# Tuning a nanobody against a GerMN domain-containing protein

A tryptophan sits on a strand at this site, its broad ring in the company of tyrosines and acidic side chains. It belongs to our target, a GerMN domain-containing protein from Eubacteriales. Every structure and binding outcome here comes from computer prediction, not measurement.

Target sequence: MKKKMAALLLAFGVLAGCAPQGQQEPISSQAGSSAAPEAQYEQVTLYLPNENADGMVEENAKIEVTDSAGKVEDMVQALVSSGALPEGTETLAVNWKDDCLSVDLNQAFADGIQNSGTAGETMILASLVNTLWAYYEPAELVLTVDGDPLETGHNIYDQPFTAPYTFE

Starting nanobody: EVQLQESGGGLVQAGGSLRLSCAASGRTFSHGVMGWFRQAPGKEREFVAEILLASGTTYYADSVKGRFTISRDNAKNTVYLQMNSLKPEDTAVYYCAAGRGRGGDADYWGQGTQVTVSS

Computed backbone of the complex, before any changes:
């Protein structure tokens, strides 16, 4: 049973000027229901490490058409299932403001990066950043872990991403 | 304040064409998505078409592929839906939406424009 995270980790976006925020979906005016609504799906592109871990390959996946941050979590879990993100990675909060997408992740994401070395760190980040970028095309993307900048043994990511990762 | 204003709806015979417009005001939309959804009486709102504003990449519901075309004019802060080969089942209120995500993950919605296709 999936439980939606009602993470009220307020604004740690001093680094990017963005804050996590909840989202409300329009509500149908139709009262009652004589039949269950059919789930709708859309195709998305997952970016996965290539065999040599020096570039990316694209794979189509389906996510459920839902309101709110559920789409980010669906993409995150698709990447986890594909082996591109550390096991146990979960989305804690998603916010979109002024074309800045902010995504807060749990500690399992950071822990998995620390265990991966520099090349693994790059592949994990590129997988997530490029997958989200292809879907949302924001002006900026901010990633945090439990509301704080991602710190690895190699880097501190305290600036927004302003472009997807590119590979030669 | 952000507003989306649809126009171009109306009554048309099956096989005909209409062009819907959605003019945005209150901010410039240069990133994220704008798109069209529709709702027929007694049915849930459904996805029709979306365009990613930065790249121009488009997506369509299967029921409208080949008949409908979404496009944008970023300088006018406007998206369009060209609807060709209209069928009675295309009858619905058409809503413009804008926001972060595809498939109804929208921060802003228009008030809707009626499209009625007679047989």
């Amino acid at each position: 049973m999936k439980k939606k995270m009602a993470a009220l980790l307020l604004a740690f976006g001093v680094l990017a000027g963005c804050a996590p925020q909840g989202q409300q979906e329009p509500i149908s005016s139709q009262a009652g229901s004589s039949a269950a609504p059919e789930a709708q799906y859309e195709q998305v592109t997952l970016y996965l490490p290539n065999e040599n871990a020096d570039g990316m390959v694209e794979e189509n996946a389906k996510i459920e058409v839902t309101d709110s941050a559920g789409k980010v979590e669906d993409m995150v879990q698709a990447l986890v299932s594909s082996g591109a993100l550390p096991e146990g990675t979960e989305t804690l909060a998603v916010n979109w403001k002024d074309d800045c997408l902010s995504v807060d992740l749990n500690q399992a994401f950071a822990d998995g990066i620390q265990n991966s070395g520099t090349a693994g760190e790059t592949m994990i980040l590129a997988s997530l950043v490029n997958t989200l970028w292809a879907y949302y095309e924001p002006a900026e993307l901010v990633l945090t872990v439990d509301g704080d900048p991602l710190e690895t043994g190699h880097n501190i990511y305290d600036q927004p991403f302003t472009a997807p990762y590119t590979f030669e | 304040e952000v507003q989306l204003q649809e126009s171009g709806g109306g009554l048309v015979q099956a096989g005909g064409s209409l062009r819907l417009s959605c003019a945005a005001s209150g901010r410039t939309f240069s990133h994220g998505v704008m798109g069209w959804f529709r709702q027929a009486p007694g049915k849930e709102r459904e996805f029709v078409a979306e365009i990613l504003l930065a790249s121009g990449t488009t997506y369509y519901a299967d029921s409208v592929k080949g008949r409908f075309t979404i496009s944008r004019d970023n300088a006018k802060n406007t998206v369009y839906l060209q609807m060709n080969s209209l069928k009675p089942e295309d009858t619905a209120v058409y809503y413009c939406a804008a926001g972060r995500g595809r498939g109804g993950d929208a921060d802003y919605w228009g008030q809707g424009t009626q499209v009625t296709v007679s047989s």

Numbering runs sequentially along each chain, not by an antibody scheme. Each variant mutates the incumbent, the best nanobody so far, and is compared with it. Mutated residues are always the nanobody's, and the partners they touch are the target's.

## 1. Ser55 to Arg

Ser55, in CDR2, hydrogen-bonds to the target's Glu137 through both backbone and side chain. In which direction does arginine push binding?

Prediction: Steeply downward.

No reliable binding pose emerges. Arginine complements glutamate's charge, but is probably too long to reproduce serine's close bonds. The starting design stays.

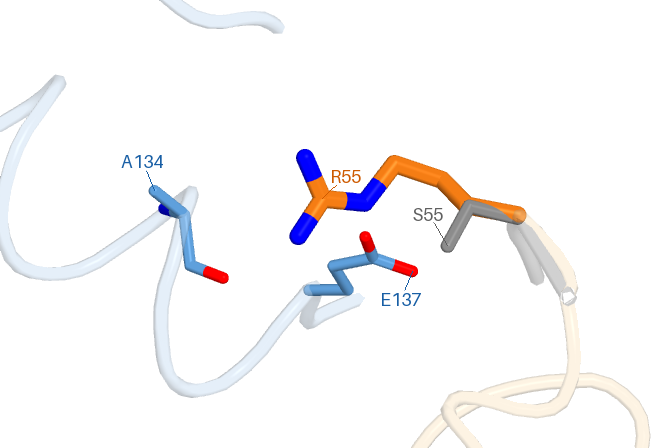
Ser55 to Arg near Ala134 and Glu137, with the old side chain gray, the new one orange and target residues blue. Each close-up shows one of several predicted models, with close polar atoms joined by dashes; the discussion ignores those that don't recur across predictions.

## 2. Arg102 to Gln

Arg102, in CDR3, forms a salt bridge with the target's Glu42, packs against Tyr135, and hydrogen-bonds to Gln43, Lys71 and Tyr135. Is complex formation favoured or disfavoured by glutamine?

Prediction: Strongly disfavoured.

The complex becomes uncertain. Shorter and neutral, glutamine cannot keep the salt bridge, which may anchor this network.

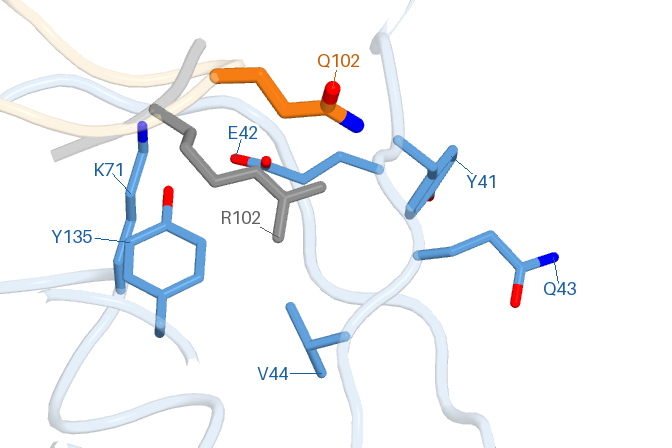
Arg102 to Gln beside target Glu42, Gln43, Lys71 and Tyr135.

## 3. Gly32 to Val

Gly32, in CDR1, grazes the target's Trp96, Tyr136 and Glu137. Does the valine variant gain or lose affinity?

Prediction: It loses a great deal.

The nanobody finds no dependable placement. Glycine's light contact may signal a tight approach with no room for a side chain.

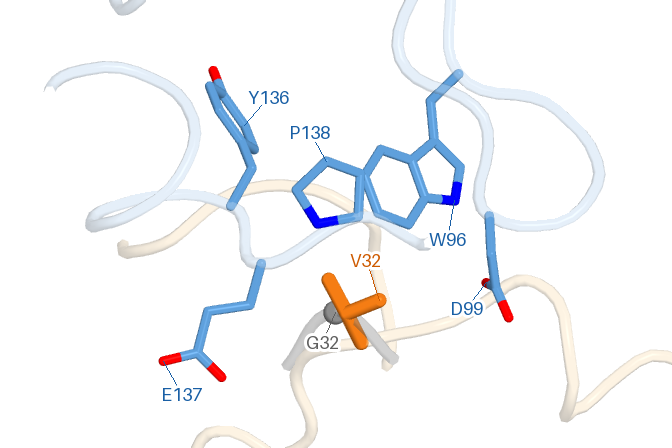
Gly32 to Val with target Trp96, Tyr136 and Glu137.

## 4. Leu52 to Met and Ala54 to Val

In CDR2, Leu52 rests against the target's Glu137, while Ala54 only brushes it. Is the pair's effect on affinity enhancing, neutral or detrimental?

Prediction: Enhancing.

Met52 packs against both Tyr136 and Glu137, and Val54 still just brushes Glu137. Elsewhere, the nanobody's Arg100 loses its packing with Tyr136. Flexible methionine may follow this surface better, though neither mutation can be credited alone. This variant becomes the incumbent.

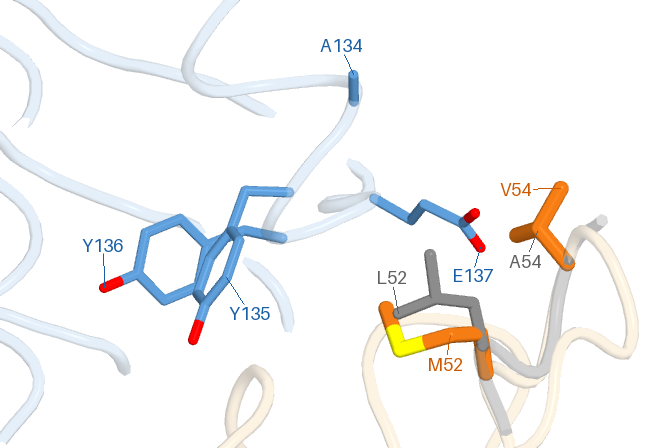
Leu52 to Met and Ala54 to Val near target Tyr136 and Glu137.

## 5. Ala106 to Leu

Ala106, in CDR3, has no lasting contact with the target. Would the leucine variant bind better or worse than the incumbent?

Prediction: Far worse.

No convincing complex forms. Contacts do not explain this; perhaps the larger side chain disturbs CDR3's own shape.

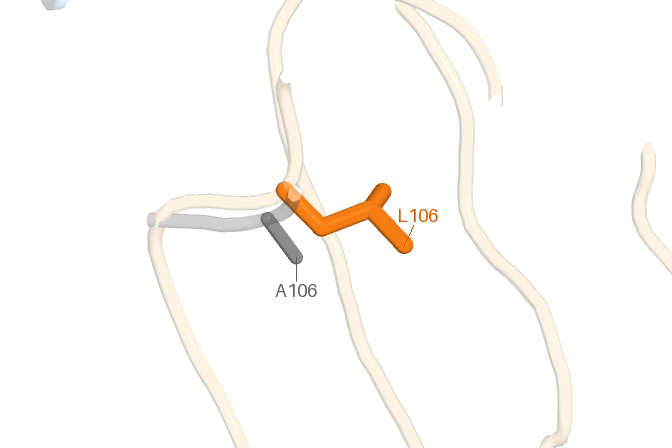
Ala106 to Leu, with no target residue close enough to draw.

## 6. Asp107 to Arg

Asp107, also in CDR3, lies at the fringe of the target's Trp96. Is binding impaired by arginine?

Prediction: Yes, severely.

The pose is unresolved. So faint a contact explains little, but reversing the charge might unsettle a loop already carrying arginines.

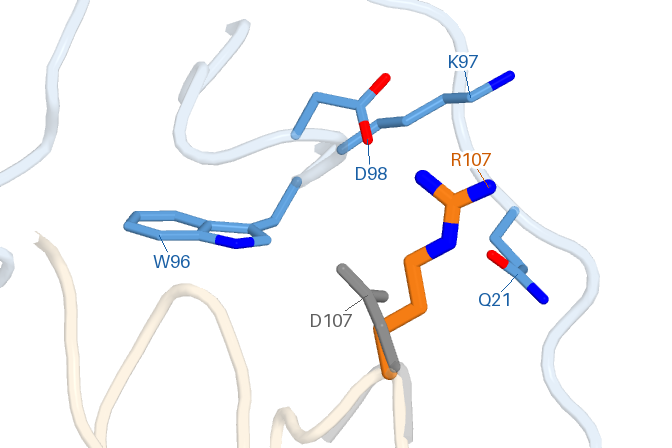
Asp107 to Arg near target Trp96, Lys97 and Asp98.

## 7. Met52 to Thr

Met52 lies against the target's Tyr136 and Glu137. In which direction does threonine push binding?

Prediction: Sharply downward.

The nanobody no longer docks convincingly. Leucine and methionine both pack here, so short, polar threonine probably lacks the necessary nonpolar reach.

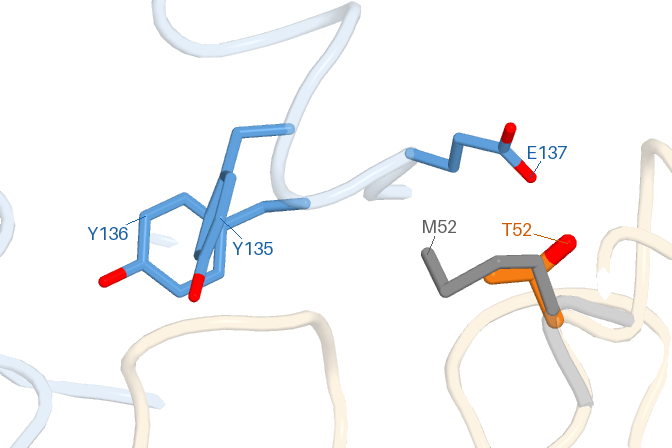
Met52 to Thr beside target Tyr135, Tyr136 and Glu137.

## 8. Ser55 to Tyr

Ser55 still makes its hydrogen bonds to the target's Glu137. Is complex formation favoured or disfavoured by tyrosine?

Prediction: Heavily disfavoured.

No trustworthy arrangement appears. Tyrosine retains a hydroxyl but holds it beyond a bulky ring. Together with the arginine result, this suggests that compactness matters.

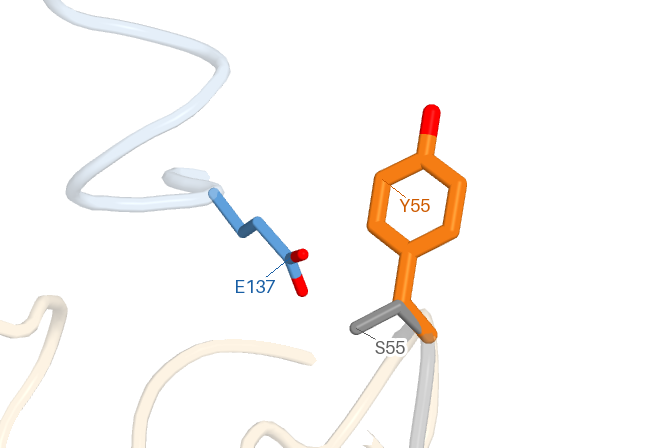
Ser55 to Tyr beside target Glu137.

## 9. Ser30 to Pro and Gly32 to Arg

In CDR1, Ser30 skims the target's Asp99, and Gly32 now shares a backbone-to-backbone hydrogen bond with Glu137. Does this variant gain or lose affinity?

Prediction: It loses heavily.

Its placement is uncertain. Arginine may crowd position 32, as valine seemingly did, but proline could also distort the loop.

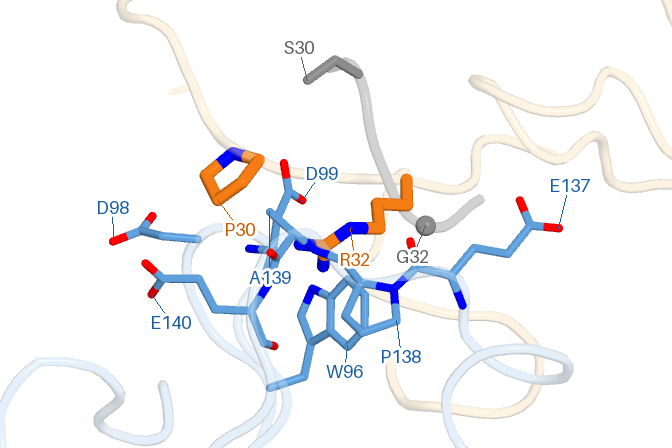
Ser30 to Pro and Gly32 to Arg near target Trp96, Asp99 and Glu137.

## 10. Gly101 to Gln

Gly101, in CDR3, makes glancing contact with the target's Tyr136. Is glutamine enhancing, neutral or detrimental to affinity?

Prediction: Highly detrimental.

No clear binding mode remains. Glycine permits backbone angles that other residues resist, and the loop may need these to position its neighbouring Arg102.

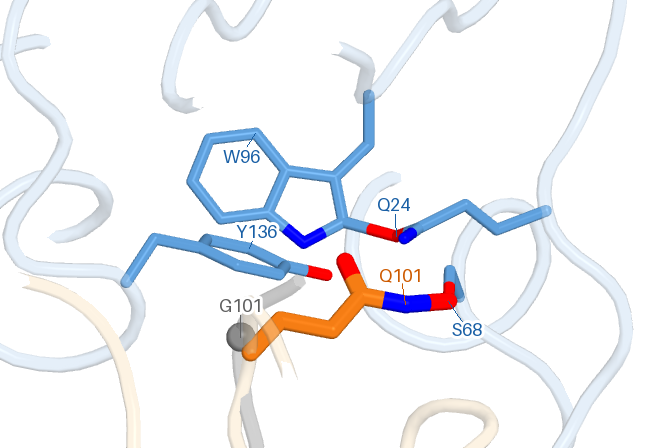
Gly101 to Gln with target Ser68, Trp96 and Tyr136.

## 11. His31 to Asn and Val54 to Gly

His31, in CDR1, nestles against the target's Asp99, Pro138 and Ala139, while Val54 lightly touches Glu137. Would this variant bind better or worse?

Prediction: Much worse.

The complex cannot be placed with confidence. Losing histidine's ring plausibly costs packing, and glycine may loosen CDR2, but their effects cannot be separated.

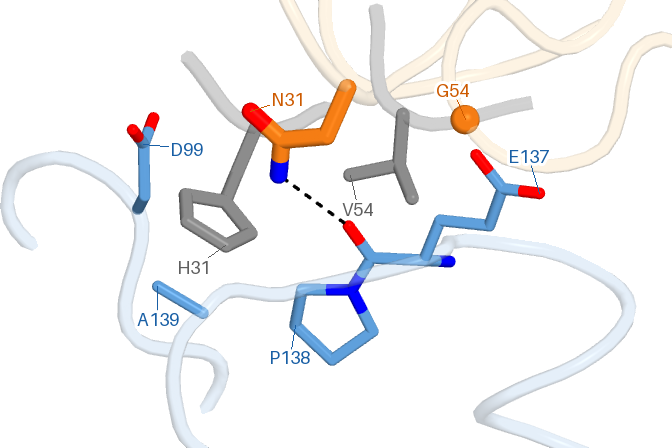
His31 to Asn and Val54 to Gly near target Asp99, Glu137, Pro138 and Ala139.

## 12. Gly101 to Ile

Gly101 sits at the edge of the target's Tyr136. Is binding impaired by hydrophobic isoleucine?

Prediction: Yes, greatly.

Again the pose is unreliable. Polar and nonpolar replacements fare alike, which points to limited space or a need for glycine's flexibility.

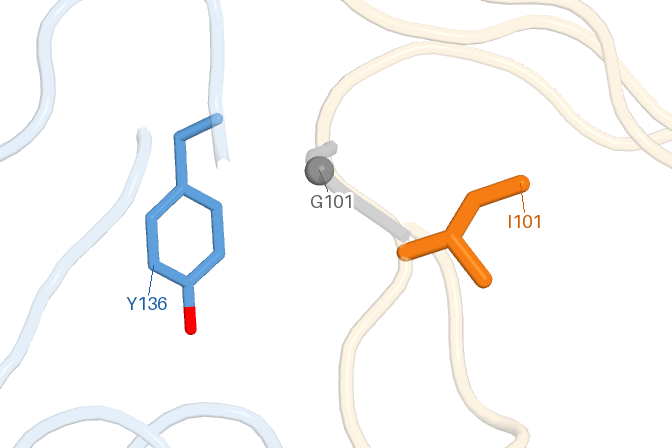
Gly101 to Ile beside target Tyr136.

## 13. Arg100 to Pro

Arg100, in CDR3, leans on the target's Trp96 without forming a salt bridge. In which direction does proline push binding?

Prediction: Steeply upward.

Pro100 packs against both Trp96 and Tyr136. The nanobody's His31 gains packing with Trp96, and its Asp105 with Asp67, although Gly32 loses its backbone bond to Glu137. Proline's compact ring likely suits the aromatic surface while stiffening the loop. This variant becomes the incumbent.

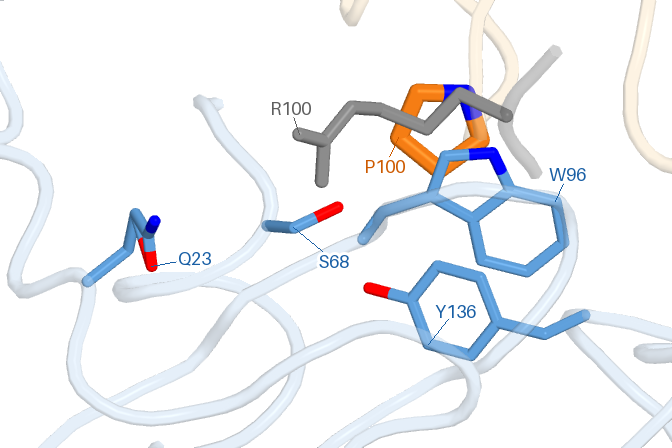
Arg100 to Pro with target Ser68, Trp96 and Tyr136.

## 14. Ser30 to Lys

Ser30 now hydrogen-bonds to the target's Asp99. Is complex formation favoured or disfavoured by lysine?

Prediction: Neither; it is about the same.

Lys30 only grazes Asp99. The nanobody's His31 trades its hydrogen bond to Asp99 for bonds to the backbones of Glu137 and Ala139, and its Asp105 gains a salt bridge with Lys71. Gains and losses seem to cancel, so the incumbent keeps serine.

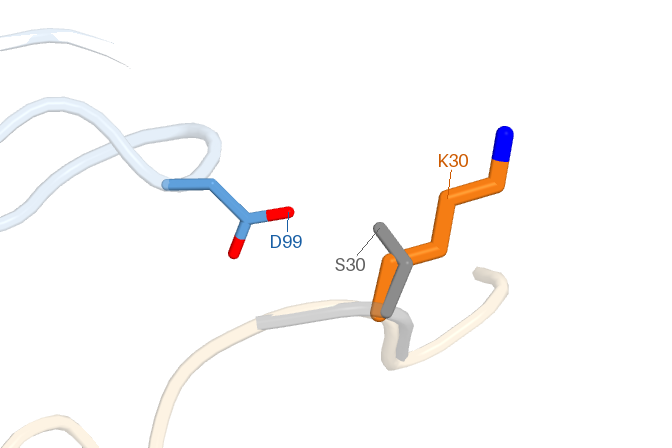
Ser30 to Lys beside target Asp99.

## 15. Ser55 to Asp and Arg102 to Lys

Ser55 hydrogen-bonds to the target's Glu137. Arg102 pairs with Glu42, packs against Tyr135, and bonds through its backbone to Lys71 and Tyr135. Does this variant gain or lose affinity?

Prediction: It loses a great deal.

No credible pose results. Aspartate may repel Glu137, while lysine keeps the charge but lacks arginine's flat, branching tip. Either could be responsible.

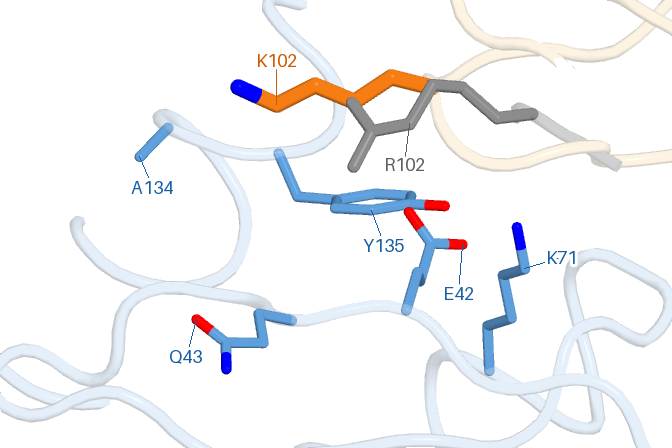
Arg102 to Lys near target Glu42, Lys71 and Tyr135.

## 16. Arg102 to Leu

Arg102 combines a salt bridge to the target's Glu42 with packing against Tyr135. Is leucine enhancing, neutral or detrimental to affinity?

Prediction: Severely detrimental.

The docking becomes uncertain. Leucine could pack against a ring but cannot pair with glutamate. This position seems to need arginine's reach, charge and shape together.

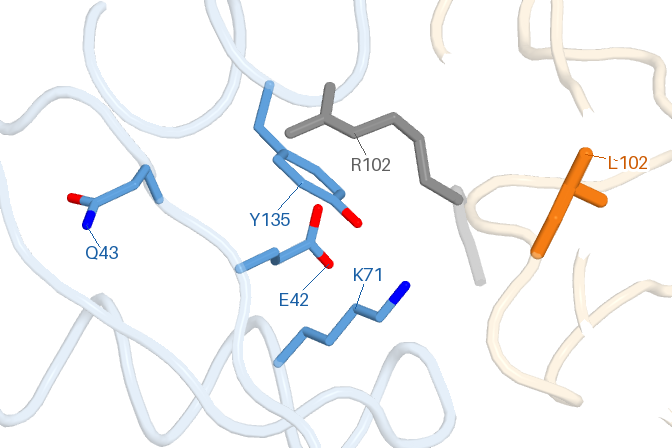
Arg102 to Leu with target Glu42, Gln43, Lys71 and Tyr135.

## 17. Gly32 to Tyr and Pro100 to Phe

Gly32 just reaches the target's Trp96, Tyr136 and Glu137, while Pro100 presses against Trp96 and Tyr136. Would this variant bind better or worse?

Prediction: Far worse.

It has no well-defined pose. Two large rings may overcrowd the same patch. Tyrosine fits the pattern at position 32, though phenylalanine may share the blame.

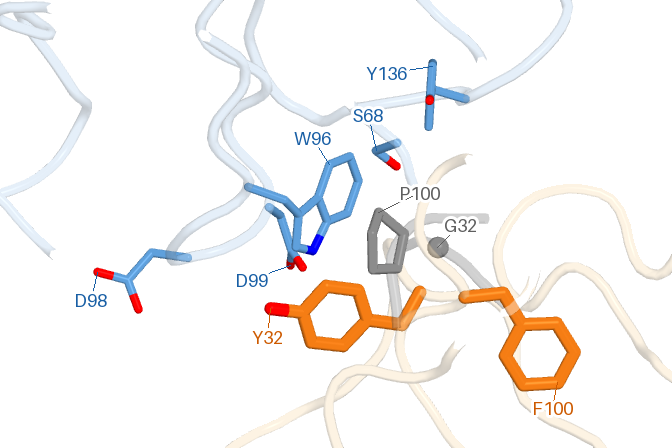
Gly32 to Tyr and Pro100 to Phe near target Trp96, Asp99 and Tyr136.

## 18. Pro100 to Phe and Asp105 to Thr

Pro100 rests on the target's Trp96 and Tyr136. Asp105, also in CDR3, packs against Asp67 and Ser68 and hydrogen-bonds to Ser68's backbone and side chain. Is binding impaired by this pair?

Prediction: Yes, it is impaired.

The pose shifts. Phe100 keeps both aromatic partners and adds the target's Ser68, Val94 and Leu101. Thr105 contacts Pro26 instead of Asp67 and Ser68, and the nanobody's Arg102 loses its backbone bond to Tyr135. The wider packing apparently cannot repay the lost hydrogen bonds, though neither mutation is tested alone. The incumbent stands.

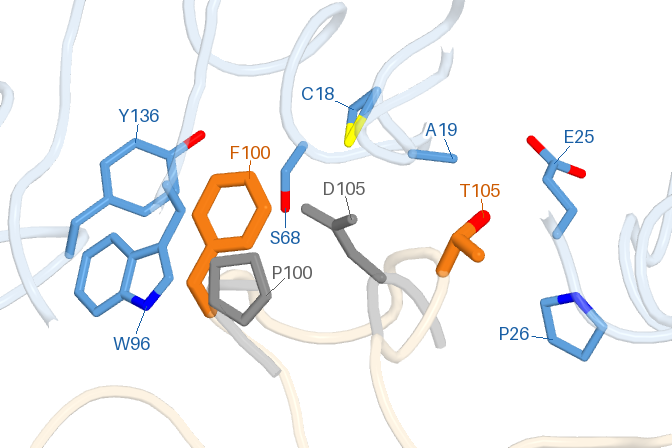
Pro100 to Phe and Asp105 to Thr with target Pro26, Ser68, Trp96 and Tyr136.

## What this target wants

The best design is variant 13, carrying Leu52 to Met, Ala54 to Val and Arg100 to Pro. It is predicted to bind far better than the start, with a confidently modelled interface.

Best nanobody: EVQLQESGGGLVQAGGSLRLSCAASGRTFSHGVMGWFRQAPGKEREFVAEIMLVSGTTYYADSVKGRFTISRDNAKNTVYLQMNSLKPEDTAVYYCAAGPGRGGDADYWGQGTQVTVSS

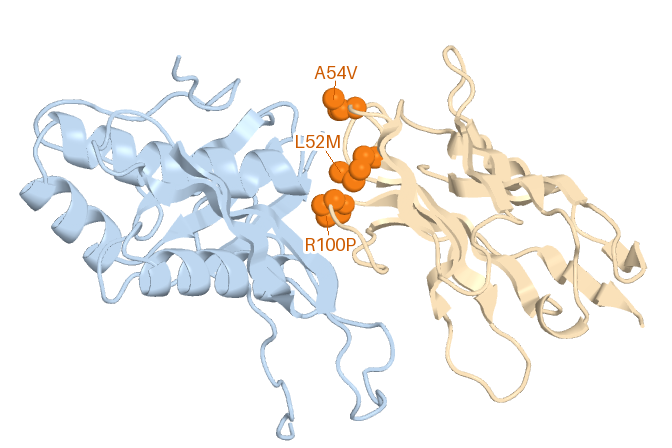
The final complex, with the target pale blue, the nanobody pale orange and the changed side chains as orange spheres.

In CDR3, the predictions favour compact proline at 100 against the target's Trp96 and Tyr136, glycine at 101, and arginine at 102 to engage Glu42 and Tyr135. Asp105 supplies hydrogen bonds to the target's Ser68, though its own contribution is not isolated.

Around the target's Glu137, they favour a small hydrogen-bonding serine at 55 and nonpolar packing from methionine at 52, accompanied by valine at 54. In CDR1, His31 lies across the target's Trp96, Asp99, Pro138 and Ala139. The nanobody's Arg27, never varied, forms a salt bridge with Asp99, while position 30 accepts serine or lysine.

The predictions argue against adding side chains at Gly32 or Gly101, enlarging Ser55, shortening Met52 to threonine, or replacing Arg102. They also warn against leucine at 106 and arginine at 107: here, a position with little target contact is not necessarily free to change.